# Antibody Fv variants against molybdopterin synthase sulfur carrier subunit

The target was the molybdopterin synthase sulfur carrier subunit from unclassified Theionarchaea.

Target sequence: MKVKFLGWIASLAGRREMDVAVETPVQLKEILPFSLRERNIIVIVNNKPGSEETVVKDNDHVTLMPVISGG

Starting heavy (HC) and light (LC) variable domains, each numbered sequentially: VH: QVQLVQSGAEVKKPGASVKVSCKAFGYSLTSLGTHWVRQAPGQGLEWVGWISPIFGITRYAQKFQGRVTMTRDTSISTAYMELSRLRSDDTAVYYCARFGDGTPGSGFAYWGQGTMVTVSS VL: DIQMTQSPSSVSASVGDRVTIACQASQSVEDYLNWYQQRPGKAPQLLIYKGSNLQSGVPSRFSGSGSGTDFTLTINSLQPEDFATYYCQQTYGNPFTFGGGTKLEIK

Predicted structure:
Amino acid sequence: MKVKFLGWIASLAGRREMDVAVETPVQLKEILPFSLRERNIIVIVNNKPGSEETVVKDNDHVTLMPVISGG
Amino acid sequence: QVQLVQSGAEVKKPGASVKVSCKAFGYSLTSLGTHWVRQAPGQGLEWVGWISPIFGITRYAQKFQGRVTMTRDTSISTAYMELSRLRSDDTAVYYCARFGDGTPGSGFAYWGQGTMVTVSS
Amino acid sequence: DIQMTQSPSSVSASVGDRVTIACQASQSVEDYLNWYQQRPGKAPQLLIYKGSNLQSGVPSRFSGSGSGTDFTLTINSLQPEDFATYYCQQTYGNPFTFGGGTKLEIK
Repeated sequence: MKVKFLGWIASLAGRREMDVAVETPVQLKEILPFSLRERNIIVIVNNKPGSEETVVKDNDHVTLMPVISGG
Repeated sequence: QVQLVQSGAEVKKPGASVKVSCKAFGYSLTSLGTHWVRQAPGQGLEWVGWISPIFGITRYAQKFQGRVTMTRDTSISTAYMELSRLRSDDTAVYYCARFGDGTPGSGFAYWGQGTMVTVSS
Repeated sequence: DIQMTQSPSSVSASVGDRVTIACQASQSVEDYLNWYQQRPGKAPQLLIYKGSNLQSGVPSRFSGSGSGTDFTLTINSLQPEDFATYYCQQTYGNPFTFGGGTKLEIK
């Protein structure tokens, strides 16, 4: 599974991207280090909206990006 | 040469705790997760839980929730399972296990030798 | 939790026989189904992973088939070393549940 960390999320993760081995289908919250809801983070899985409860497989692409407000 | 080596057999009284170790050789505990499976004498296999590879996030089977803690010390390549408030039906061989290399869904290709935990009054 | 029902619970067979063992999941596990062999006093050994893939070092007389909810382990031409207990396991979702086992005995 490829994970991209955009904006300030890269500083929290300590990197801009990484490969994460996903041995079997698993919810993102079981393998990622921080609560996504508490951080105003948008989860995109395979170019579709997702969440920390989204089940992922090894071939999935995950992007974590900041909530951007217009003001 | 991937190998999992567990601590020796233990005899405990009801109400006590046990901590079983699993030392990993030939790979990093941050690359592949550690699973724990138990087998009561003459019975089948029961998954207890796991600790995920990179970030060490734990998940436990519901029947063990609140009594089991899985940890690891990556500096000595060792995973641990601690089971508290032991009762006689916790008597079992406890195994650590790891998924195989290569493709996702490889099954538990590597097993420790097992640690017999006997709980008796 | 996904329940795994394994049948038969025991089978008696002779060297050279063909044996099949069935495993049924309470819901689809896709192909995340593994088969293990366990001899008395030993840790389980992986035979088949992800439905039908033969683990390295396992003799070709072992084969797995099925997907979704219904899976079969087949042993062609039984050898003396094949008399053991066999377990299926789903790894589609935790808890990763095992079948109840099938004891394969000589006769």

All structures and binding effects described here were predicted by computation, and none was measured in a laboratory.

## The CDR-H2 loop

HC F55S came out behind the starting design in the prediction. Phe55 had rested against target Met18, Leu32 and Pro33, whereas the serine variant could not be placed reliably. A small polar side chain probably left this nonpolar patch uncovered.

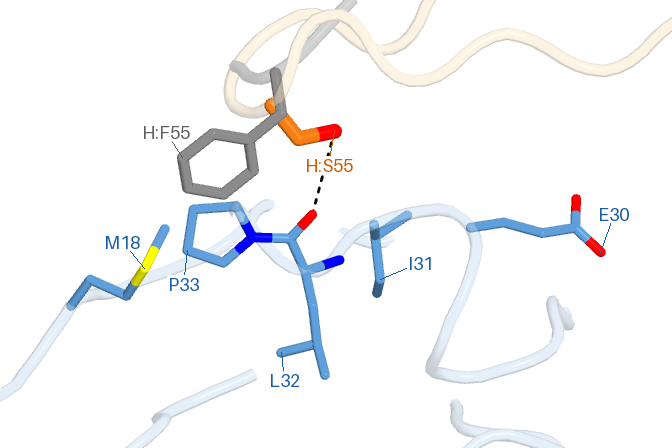
HC F55S, with the old side chain in gray, the new one in orange, and target Met18, Glu30, Ile31, Leu32 and Pro33 in blue. Here and below, any dashes link polar atoms that lie close in one sampled model; only those that persist from model to model count as bonds in the text.

HC S52T was expected to hurt. Ser52 had only grazed target Glu30 and Ile31, and with threonine the binding mode became uncertain. The extra methyl group may have crowded the loop, though such light contacts did not establish a cause.

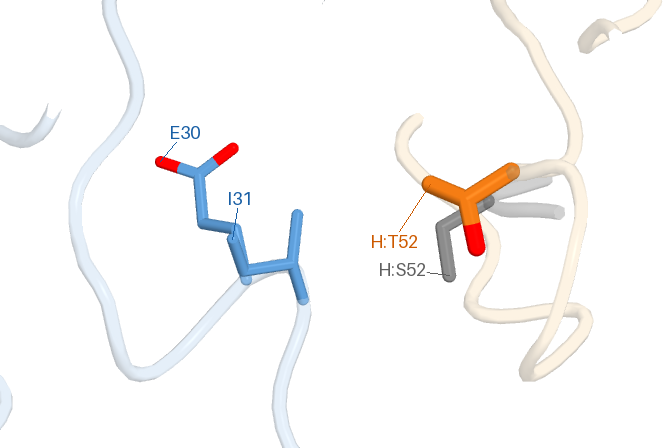
HC S52T beside target Glu30 and Ile31.

With HC I54V, the modelled interface improved, and this variant became the current lead. Valine lay against target Met18 and Val20, just as isoleucine had. The shorter branched side chain may have fitted more comfortably, but the unchanged partners left the gain unexplained.

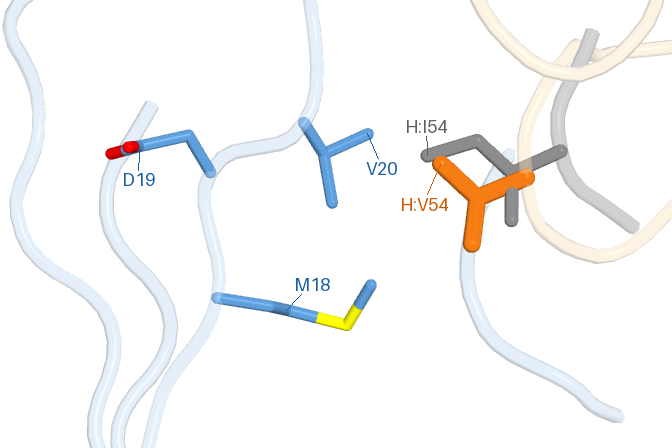
HC I54V with target Met18, Asp19 and Val20.

## Around target Ala21 to Pro25

HC F99K fell far behind the current lead in the prediction. Phe99, in CDR-H3, had packed against target Glu23 and Thr24, and lysine gave no dependable pose. Although a positive charge might seem suited to a glutamate, the ring's broad surface apparently mattered more.

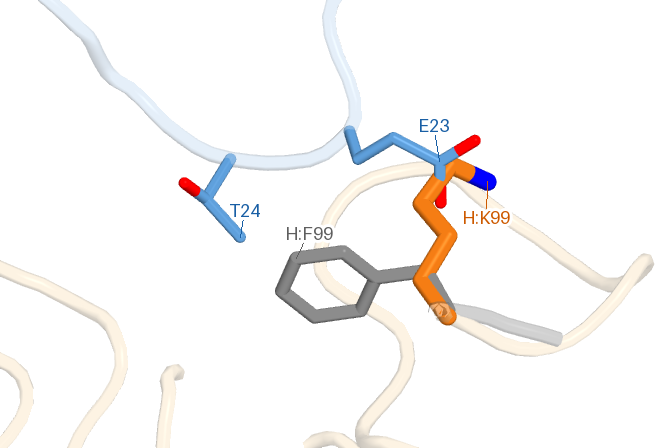
HC F99K, overlaid on the earlier design's pose, near target Glu23 and Thr24.

HC P53L made the modelled interface deteriorate sharply. Pro53, in CDR-H2, had merely brushed target Ala21, yet the leucine variant had no clear placement. Proline restricts the backbone, so it may have shaped the loop for the contacts made by its neighbours.

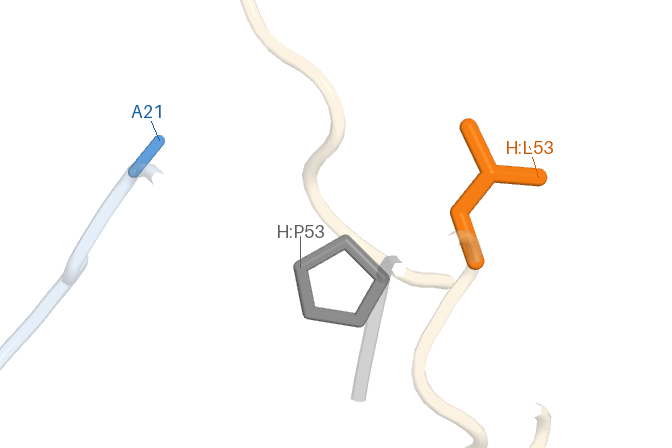
HC P53L next to target Ala21.

HC G105H was expected to hurt badly. Gly105, in CDR-H3, had formed a hydrogen bond between its own backbone and that of target Glu23. With histidine the complex could not be modelled with confidence, perhaps because so close an approach left no room for a ring.

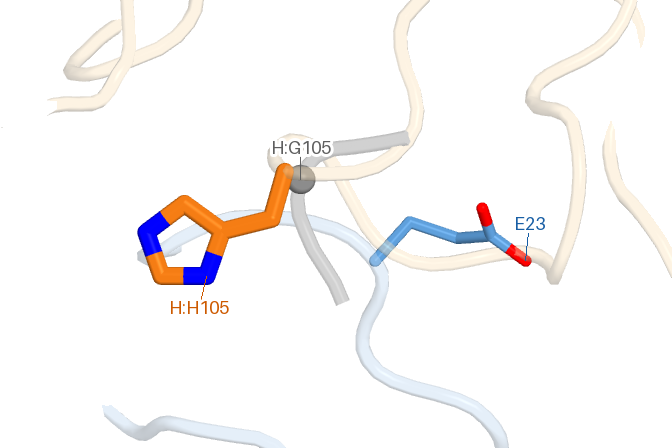
HC G105H, superimposed on the earlier design's pose, with target Glu23.

HC G105K also came out far behind in the prediction. The backbone pairing with target Glu23 again gave way to an uncertain pose. Since a flexible, positive side chain failed too, the position probably depended on glycine's small size or backbone freedom.

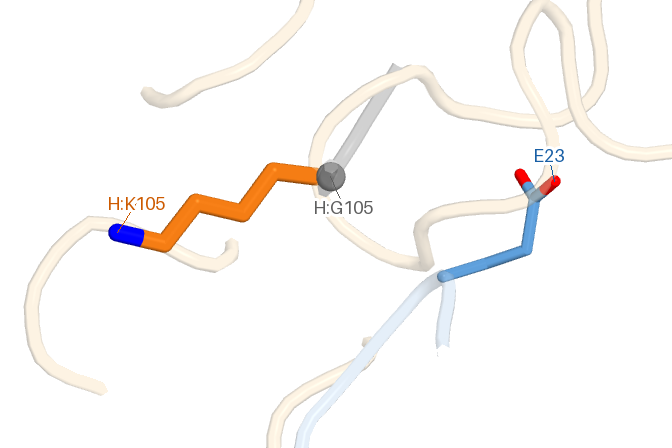
HC G105K, laid over the earlier design's pose, with target Glu23.

Under LC Y32I, the modelled interface deteriorated greatly. Tyr32, in CDR-L1, had leaned on target Pro25, and the isoleucine variant found no convincing position. Aromatic rings often stack well against proline, which a branched aliphatic side chain may have been unable to imitate.

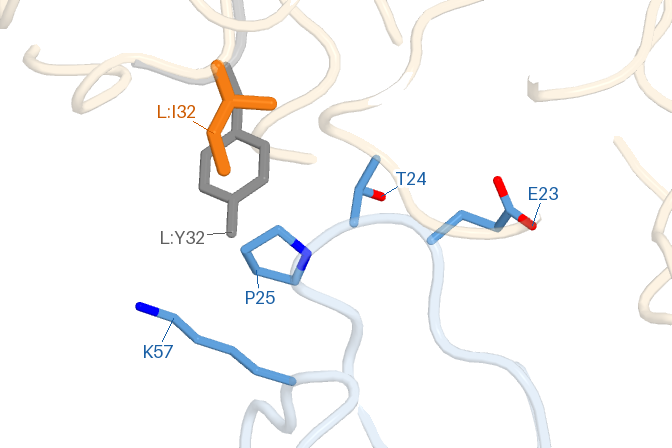
LC Y32I, overlaid on the earlier design's pose, with target Glu23, Thr24, Pro25 and Lys57.

## CDR-H2 along target Glu30 to Pro33

HC F55N came out behind in the prediction. Phenylalanine had covered target Met18, Leu32 and Pro33, while asparagine left the pose in doubt. As with serine, a smaller polar group seemed a poor match for this surface.

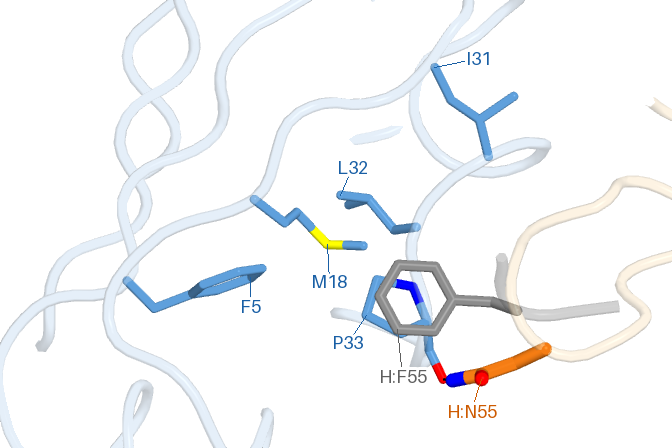
HC F55N among target Phe5, Met18, Ile31, Leu32 and Pro33.

HC F55Y came out ahead in the prediction and joined HC I54V in the current lead. Tyrosine kept the packing against target Met18, Leu32 and Pro33, reached target Leu36, and hydrogen-bonded to the backbone of target Ala13. Elsewhere, HC Trp50 gained a hydrogen bond to target Glu30. Polarity therefore appeared acceptable at HC position 55 as long as the aromatic ring remained.

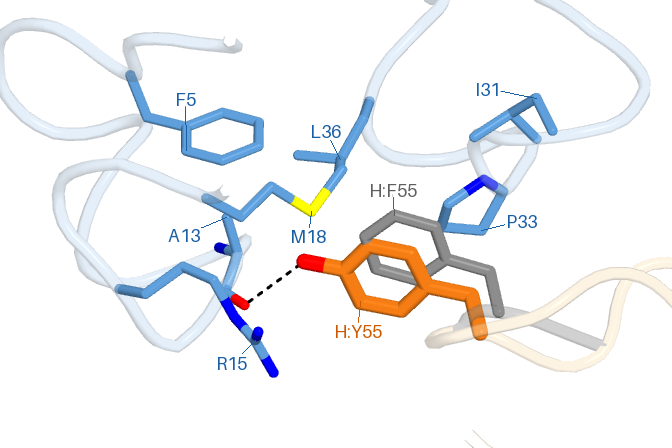
HC F55Y with target residues including Ala13, Met18, Pro33 and Leu36.

HC R59Y was expected to hurt severely. In the current lead, Arg59 both lay against target Glu30 and formed a salt bridge with it. The tyrosine variant had no trustworthy pose, plausibly because a neutral ring could not replace that charge pairing.

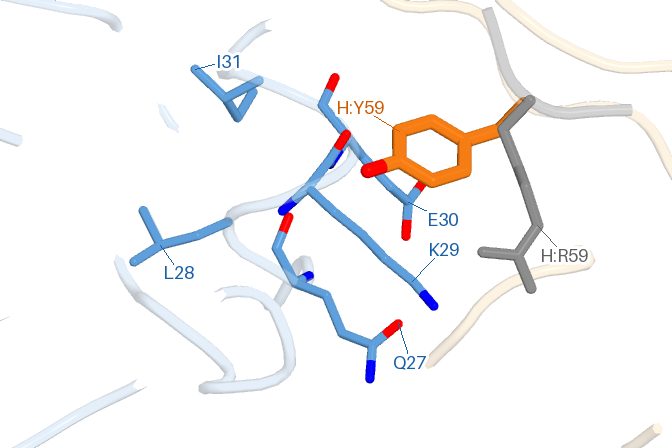
HC R59Y, superimposed on the earlier design's pose, with target Gln27 through Ile31.

## CDR-L3 and CDR-H3

LC F96V landed far behind in the prediction. Phe96 had made only glancing contact with target Thr24, and valine made no consistent contact at all. The HC meanwhile lost the hydrogen bond from its Trp50 to target Glu30, along with the packing of its Tyr55 on target Leu36 and its Ile57 on target Leu32. These distant losses suggested that the ring helped hold the two antibody domains in position.

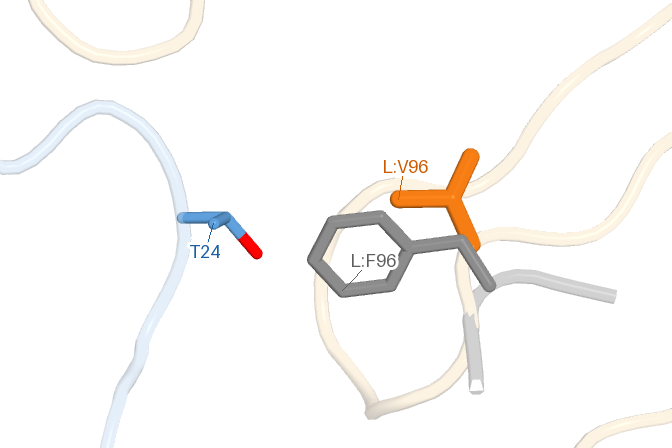
LC F96V near target Thr24.

With HC F99D, the modelled interface deteriorated steeply. The ring that had covered target Glu23 and Thr24 was gone, and no reliable complex emerged. Aspartate probably offered too little packing surface and may also have been repelled by the glutamate.

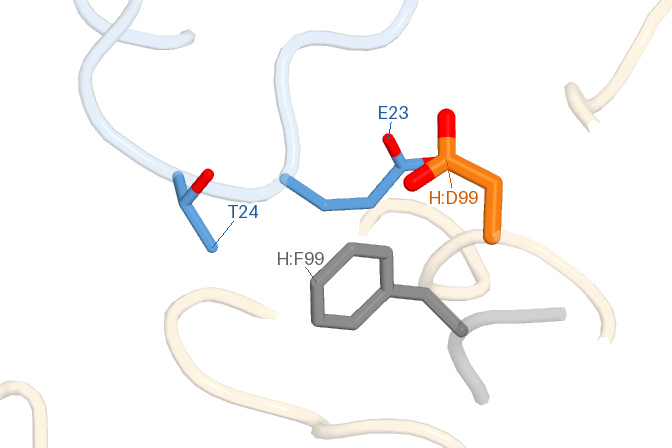
HC F99D, laid over the earlier design's pose, beside target Glu23 and Thr24.

LC N94H was expected to help and was carried into the current lead. Histidine hydrogen-bonded to target Glu30, as asparagine had. LC Phe96 now settled against target Thr24, while HC Tyr55 lost touch with target Leu36. The benefit may have come from a small adjustment of CDR-L3 that preserved the polar contact.

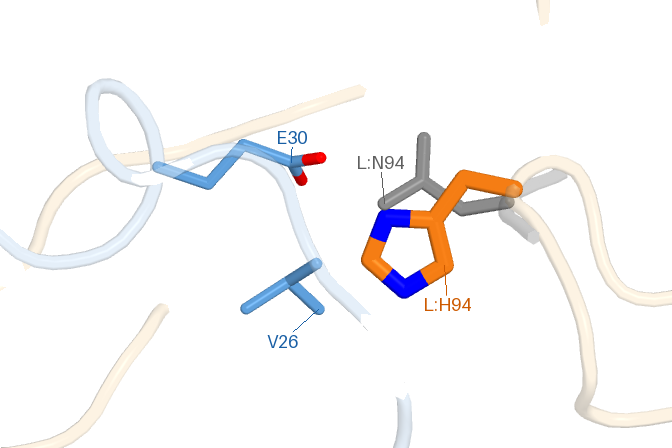
LC N94H with target Val26 and Glu30.

HC F99R came out far behind in the prediction. Phenylalanine's packing against target Glu23 and Thr24 was replaced by an uncertain binding mode. Lysine, aspartate and arginine had all fared badly, which pointed to loss of the ring or the cost of burying a charge of either sign.

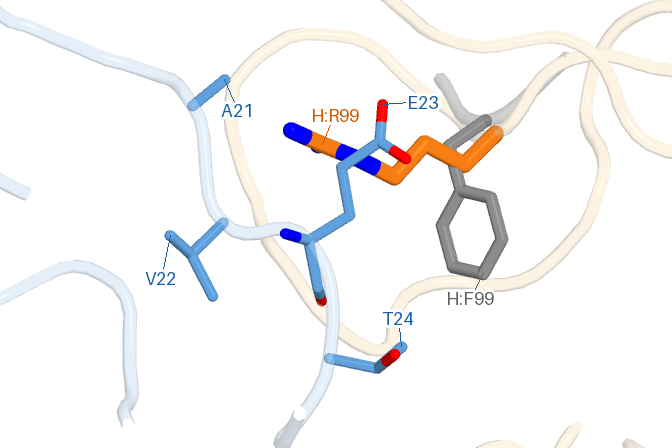
HC F99R, overlaid on the earlier design's pose, with target Ala21 through Thr24.

## The flank of CDR-H2

HC I57N caused the modelled interface to deteriorate, leaving the current lead in place. Ile57 had lain along target Glu30, Ile31, Leu32 and Pro33. Asparagine kept the packing on the first two and hydrogen-bonded to the backbone of target Leu32, while HC Tyr55 gained a hydrogen bond to target Arg15. The new bonds apparently did not repay the lost nonpolar packing, perhaps because polar groups must shed water to form them.

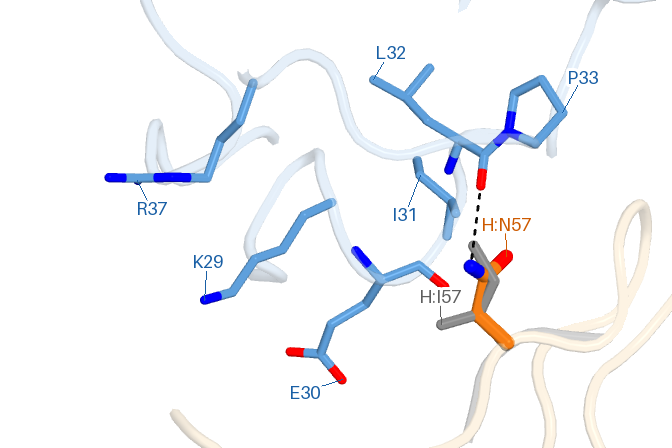
HC I57N with target Lys29 through Pro33 and Arg37.

## The whole interface

The best design was HC I54V + HC F55Y + LC N94H. It came out far ahead of the start in the prediction, and its interface was modelled with moderate confidence.

Final sequences: VH: QVQLVQSGAEVKKPGASVKVSCKAFGYSLTSLGTHWVRQAPGQGLEWVGWISPVYGITRYAQKFQGRVTMTRDTSISTAYMELSRLRSDDTAVYYCARFGDGTPGSGFAYWGQGTMVTVSS VL: DIQMTQSPSSVSASVGDRVTIACQASQSVEDYLNWYQQRPGKAPQLLIYKGSNLQSGVPSRFSGSGSGTDFTLTINSLQPEDFATYYCQQTYGHPFTFGGGTKLEIK

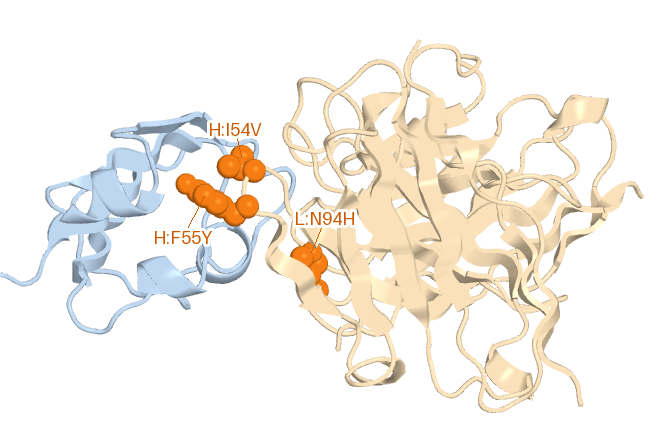
The final complex, with the target in pale blue, the binder in pale orange, and the side chains that differ from the start as orange spheres.

Over the target's nonpolar Met18, Val20, Leu32 and Pro33, the predictions favored hydrophobic cover from HC Val54, Tyr55 and Ile57. Tyrosine was the best residue tried at HC 55, although its bond to target Ala13 and its contact with target Leu36 were not evident in the final model. The same loop did better with HC Pro53 and Ser52 retained, the latter ending up hydrogen-bonded to the backbone of target Glu30.

Around target Glu30, they favored a positive charge at HC Arg59 and hydrogen-bond donors at HC Trp50 and LC His94. Along target Glu23 to Pro25, they favored aromatic rings at HC Phe99, LC Tyr32 and LC Phe96, with HC Gly105 pairing backbone to backbone.

The predictions argued against small polar residues at HC 55 or 57, charges at HC 99, bulky side chains at HC 105, and loss of the HC Arg59 salt bridge. They also disfavored trading either of those LC rings for a branched aliphatic group, or treating a residue as free to change simply because it hardly touched the target.